The target is a bacteriocin immunity protein from Lactobacillaceae.

Target sequence: MEVSKMNKRASLWSQMDELIKSEELSAEEKKILSDAKTQLNNNVDDEKVAAQLKSRLSFLSIKGSLSATVVPLFTELSRLYLGYGRRGNISIN

Starting minibinder sequence: MKKRLIRLIVANKKTANTLEQIKMYLERKDGKGTDPDIQYTVRQIEEAIADHFASVSELEKMLAA

Predicted complex (target, then binder):
């Protein structure tokens, strides 16, 4: 069960790596995605990286600056990182 | 504990609202409903929205316990 979710998260980050190379993204979008990649490479917790990435992409969407090309990434990111861990495993501070 | 649950509920609702806005934009762009790439993306967005409200429902149960 959890292996399937972990595989989907790994696939998401690989899709992000490919998007960073795309000519269809704005400089702002590439910066946002590149910053997220750098945080993952620095071993920042993926839940934290995802939360920040969601926030930054949401802001672009509100500004009308989110490319249609990035929308599938944002959608899958939002599904894989709901902000409370696995069901029944939420860490409540 | 209740503060964190409330923040998560708010965050999920906010993300669902963002997804709804994106969906509406894509639907206006494909006004005739004929672009298969847009149609696929809209369906993924609908599923994501449903996931967020299911999460809100679960979080609200936790808050009520």

Every structure and outcome described here is a computed prediction, and none rests on a measurement of binding.

The first variant applies Arg4Lys + Ala48Leu to the starting binder, which serves as the parent sequence until a variant improves on it. Arg4, in the binder's first helix, has no lasting contact with the target, while Ala48, in the second, rests against target Arg79. The pair is predicted to destabilize the complex severely, and the binder can no longer be placed reliably. Leucine may be too bulky for the space beside target Arg79, although its effect cannot be separated from that of Arg4Lys.

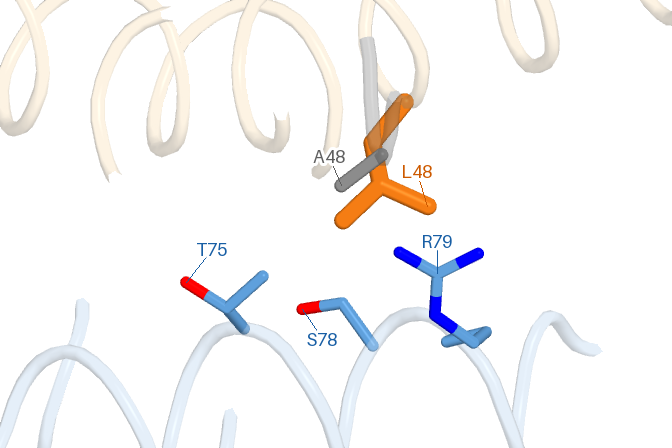
Ala48Leu is shown with target Thr75, Ser78 and Arg79, with the old side chain in gray, the new one in orange and target residues in blue. These views use one predicted model apiece and draw its polar contacts as dashes; some don't hold up in repeat predictions, and the text doesn't count them.

Arg4Ile, made alone, replaces the same noncontacting arginine with a branched hydrophobic residue. This swap is expected to hurt and is not kept. Ile4 finds no steady partner either, so the contacts do not explain the loss.

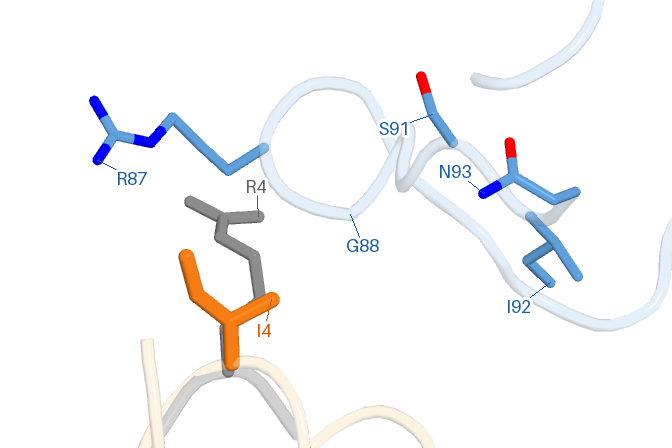
Arg4Ile is shown with target Arg87, Gly88, Ser91, Ile92 and Asn93.

Ile45Leu + Asp51Val alters two residues of the second helix: Ile45 lies against target Thr75, and Asp51 forms a salt bridge with target Arg79. A large destabilization is predicted, leaving the parent sequence unchanged. No dependable binding geometry emerges. Valine cannot supply the negative charge of the salt bridge, and leucine branches at a different carbon from isoleucine, so lost charge pairing and a poorer fit may both contribute.

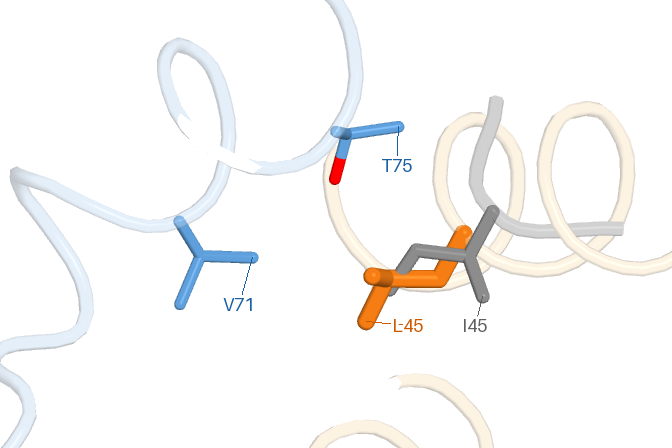
Ile45Leu is shown beside target Val71 and Thr75.

In Ile45Ser + Glu47Trp, the isoleucine on target Thr75 changes together with Glu47, the other acidic partner of target Arg79. The combination is expected to hurt badly and is discarded. The binder's position becomes uncertain. Serine offers little nonpolar surface and tryptophan puts a large neutral ring where a carboxylate was, either of which could loosen the second helix from the target.

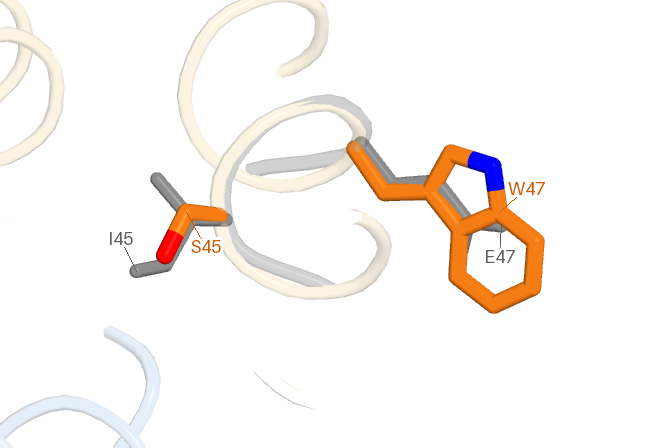
Ile45Ser + Glu47Trp is shown with the old binder overlaid on the new pose and no target residue near enough to draw.

Thr15His + Gln44Tyr places an aromatic ring on each helix. In the parent sequence, Thr15 only grazes target Ser78, and Gln44 lightly brushes target Thr75 and Arg79. These swaps are predicted to destabilize the complex greatly, and neither is retained. There is no trustworthy arrangement from which to read new contacts, but one or both rings may fit poorly where smaller polar groups sat.

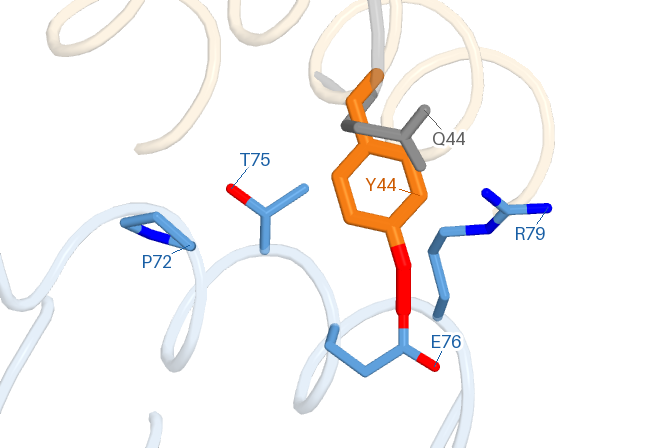
Gln44Tyr is shown with target Pro72, Thr75, Glu76 and Arg79.

Leu19Ile + Gln44Phe changes the lightly engaged Gln44 again, along with Leu19, which meets target Phe74 from the first helix. The variant is expected to hurt severely and is set aside. Its placement on the target is unresolved. Isoleucine branches closer to the backbone and may meet target Phe74 less well. Both variants with a ring at binder position 44 fare poorly, which casts suspicion on aromatics there, although each carries a second swap.

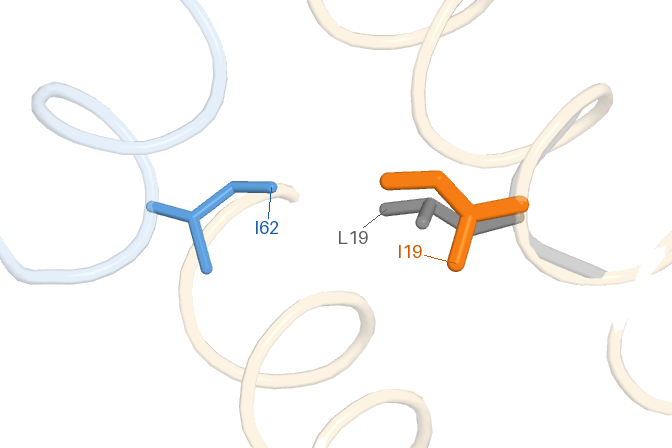
Leu19Ile is shown with target Ile62, with the old binder superimposed on the new pose.

Lys2Arg + Thr41Gln combines a swap at Lys2, which has no persistent target partner, with one at Thr41, which sits against target Val71 from the second helix. Together they are predicted to stabilize the complex, and this variant becomes the parent sequence. Arg2 still makes no steady contact, whereas Gln41 now lies against target Pro72. The longer reach of glutamine may suit this part of the target helix, but the gain cannot be assigned to either swap alone.

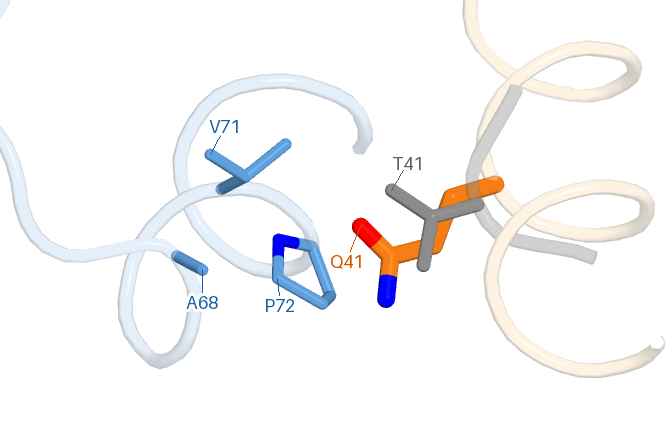
Thr41Gln is shown with target Ala68, Val71 and Pro72.

On this new parent sequence, Ile45Leu + Asp51Ala revisits the packing against target Thr75 and the salt bridge to target Arg79. The pair is expected to hurt greatly and is dropped. As with Ile45Leu + Asp51Val, no reliable complex is obtained. Alanine favors helices more than valine does, so the shared result points toward the missing charge, the leucine at position 45, or both.

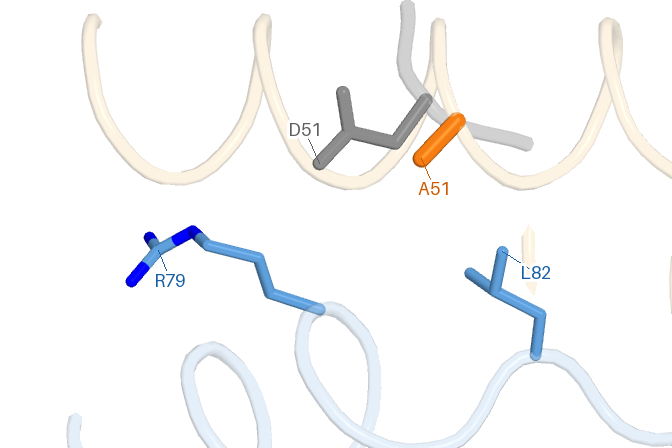
Asp51Ala is shown with target Arg79 and Leu82.

Ala48Phe + Asp51Glu enlarges two neighbors of target Arg79, the alanine that lies against it and the aspartate that pairs with its charge. Strong destabilization of the complex is predicted, so the parent sequence stands. The binder has no well-defined position even though residue 51 remains acidic. Taken with the earlier Ala48Leu variant, this suggests that room at position 48 is limited, though the extra methylene of glutamate could also misplace the charge.

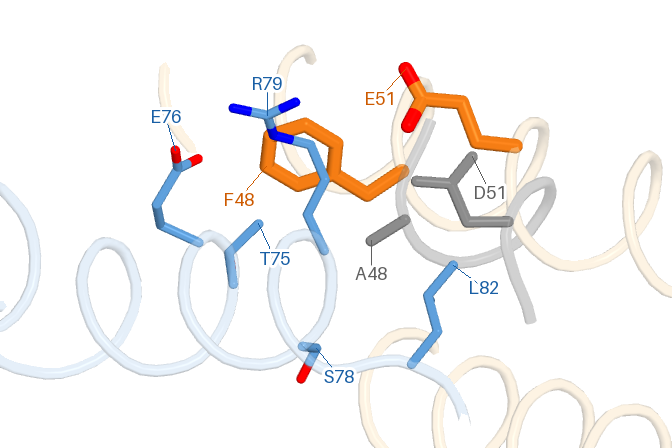
Ala48Phe + Asp51Glu is shown with target Thr75, Glu76, Ser78, Arg79 and Leu82.

Tyr25Arg is a single swap at a first-helix residue with no regular contact with the target. It is predicted to destabilize the complex sharply and is not carried forward. The binder loses its defined placement, which direct contacts cannot explain. One possibility is that the tyrosine supports the binder's own fold in a way that a charged, flexible arginine cannot.

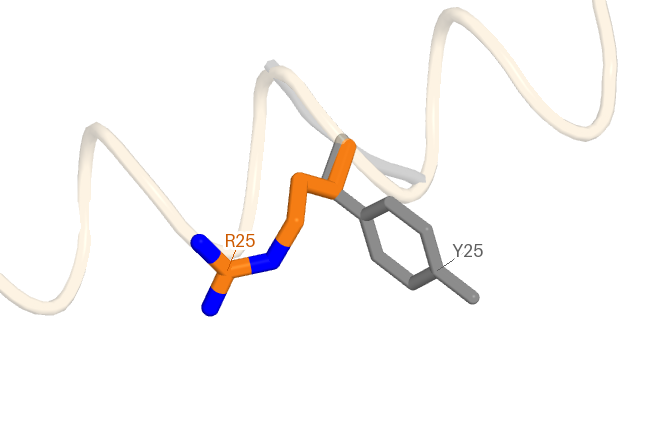
Tyr25Arg is shown with the old binder laid over the new pose and no target residue within drawing distance.

His52Leu replaces a second-helix histidine that hydrogen bonds to the backbone of target Ser78 and lies against both that residue and target Leu82. The swap is expected neither to help nor to hurt appreciably, and the parent sequence keeps His52. Leu52 retains only the contact with target Leu82, against which binder Ser55 now also settles. This packing may roughly offset the lost hydrogen bond.

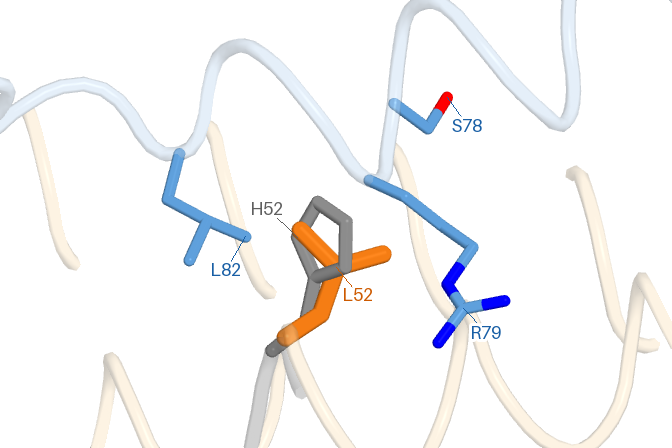
His52Leu is shown with target Ser78, Arg79 and Leu82.

Gln41Ile + Ser55Arg changes the glutamine on target Pro72 and a serine, farther along the second helix, that just reaches target Leu82. This variant is expected to hurt and is rejected. Ile41 stays on target Pro72, and Arg55 lies against target Tyr84. Since both new residues find partners, the contacts give no clear reason for the loss. The bulk and charge of arginine, or the removal of the glutamine amide, could be responsible.

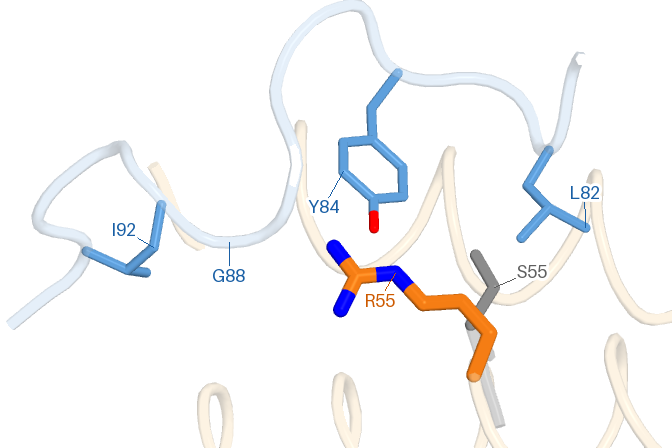
Ser55Arg is shown with target Leu82, Tyr84, Gly88 and Ile92.

Ser55Ala simply removes the hydroxyl from that serine at the edge of target Leu82. The swap is predicted to stabilize the complex substantially and joins the parent sequence. Ala55 nestles against target Tyr84, and with no accompanying swap, the gain belongs to this position. A small nonpolar side chain probably suits the target loop bearing Leu82 and Tyr84 better than a hydroxyl that must shed water to be buried. Alanine's stronger preference for helices may add to the benefit.

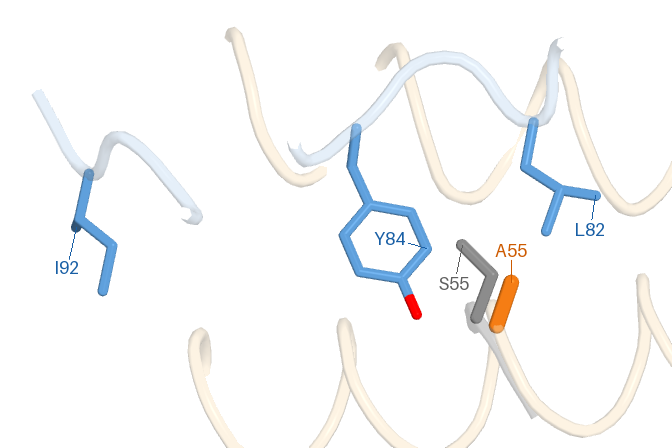
Ser55Ala is shown with target Leu82, Tyr84 and Ile92.

Thr15Asp + Phe53Trp alters Thr15, which now skims target Phe74 and Ser78, and Phe53, a second-helix residue without a steady target partner. The two swaps are predicted to destabilize the complex and are left behind. Asp15 contacts target Lys54 and forms a salt bridge with it, while Trp53 remains unengaged. The new ion pair may not repay the cost of placing a charge near target Phe74, or tryptophan may disturb the binder's own packing.

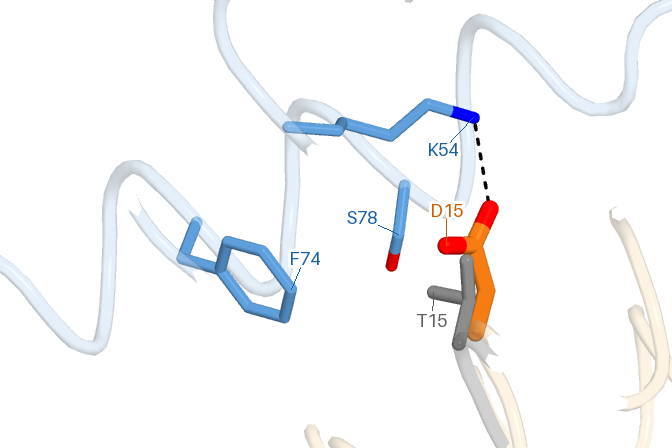
Thr15Asp is shown with target Lys54, Phe74 and Ser78.

Arg2Lys + Lys29Val restores the original lysine at noncontacting position 2 and replaces a first-helix lysine that has only a glancing contact with target Ala68. The pair is expected to hurt, and the parent sequence is retained. Neither new residue holds a target contact, although binder His52 regains its hydrogen bond to the backbone of target Ser78. These contacts say little about the loss, which could reflect valine's low helix propensity or an indirect role for Arg2.

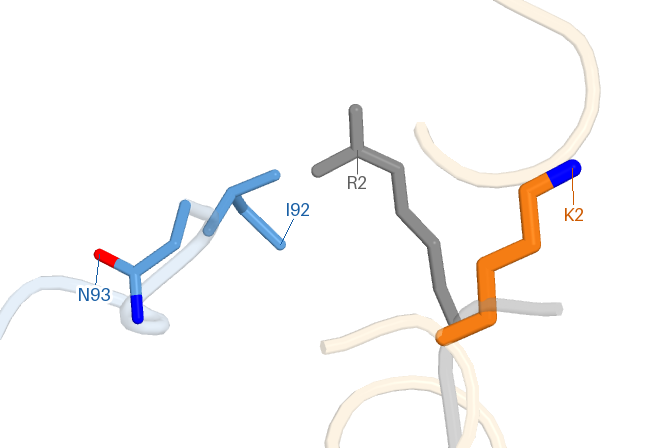
Arg2Lys is shown with target Ile92 and Asn93.

Arg2Lys + His52Leu couples the same reversion with replacement of the histidine lying against target Ser78 and Leu82. The variant is predicted to destabilize the complex and is not adopted. Lys2 has no steady partner, and Leu52 keeps only target Leu82. Elsewhere, binder Thr18 gains a hydrogen bond to target Ser58, and binder Ala55 meets target Leu82. His52Leu was neutral earlier and both Arg2Lys variants lose ground, hinting that arginine is preferable at position 2, but the effect of His52Leu may differ now that Ala55 is present.

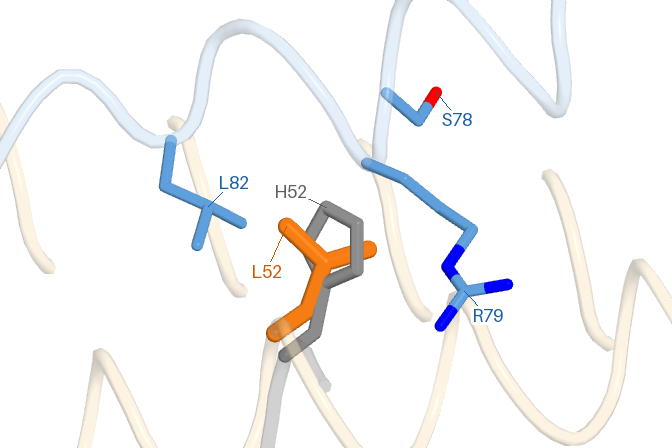
His52Leu is shown in this variant beside target Ser78, Arg79 and Leu82.

Gln44Arg + His52Asn replaces the glutamine that brushes target Thr75 and Arg79 and the histidine on target Ser78 and Leu82. This combination is expected to help, and both swaps enter the parent sequence. Arg44 forms a salt bridge with target Glu76, though it also approaches the like charge of target Arg79, and Asn52 hydrogen bonds to the backbone of target Ser78. In the first helix, Thr15 settles against target Ser78 and Thr18 hydrogen bonds to target Ser58. The added polar interactions plausibly outweigh the repulsion and the lost histidine packing, but neither swap is tested alone.

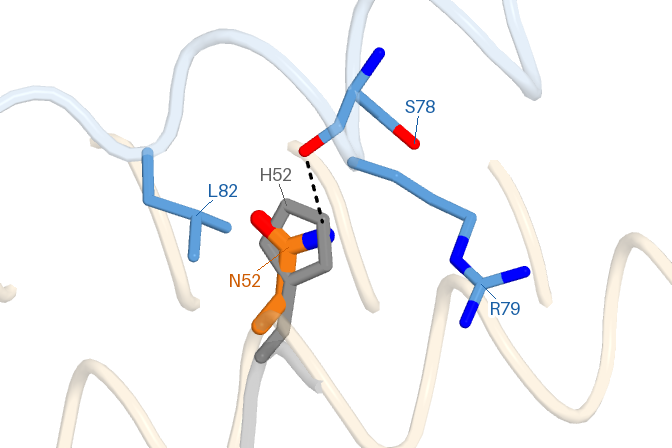
His52Asn is shown with target Ser78, Arg79 and Leu82.

The best design overall carries Lys2Arg + Thr41Gln + Gln44Arg + His52Asn + Ser55Ala. Together these swaps are predicted to stabilize the complex greatly relative to the start, and the interface is modelled with confidence.

Final binder sequence: MRKRLIRLIVANKKTANTLEQIKMYLERKDGKGTDPDIQYQVRRIEEAIADNFAAVSELEKMLAA

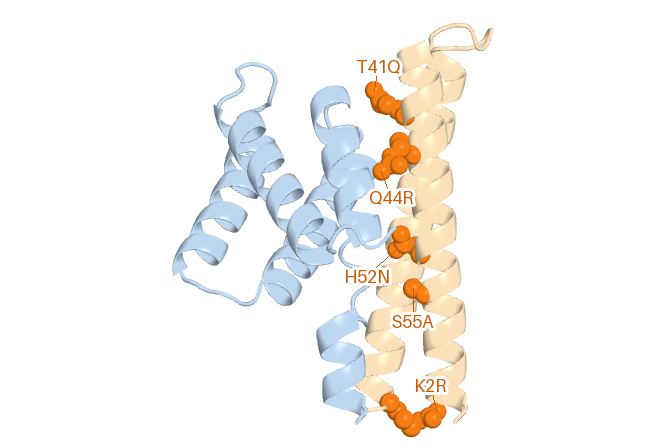
The whole final complex is shown with the target in pale blue, the binder in pale orange and the side chains that differ from the start as orange spheres.

The predictions favor a binder whose first helix covers target Val71 and Phe74 with the nonpolar surfaces of Thr18, Leu19 and Ile22. On the same helix, Leu8 meets target Gly83 and Thr15 meets target Ser78, while Asn12 and Thr18 hydrogen bond to the backbone of target Leu82 and to target Ser58, respectively. On the second helix, the favored pattern is isoleucine at 45 against target Thr75, acids at 47 and 51 with a small alanine at 48 around target Arg79, a positive residue at 44 for target Glu76, and a hydrogen bond donor at 52 for the backbone of target Ser78. The clearest single gain comes from alanine at 55, which lies against target Leu82 and joins binder Glu58, Leu59 and Met62 around target Tyr84.

The predictions disfavor variants that remove either acid facing target Arg79, enlarge binder Ala48, reshape binder Ile45 or Leu19, or put an aromatic ring at binder position 44, although all of this evidence comes from paired swaps. They also disfavor Arg4Ile and especially Tyr25Arg, so a binder residue with no steady target contact is not necessarily free to change.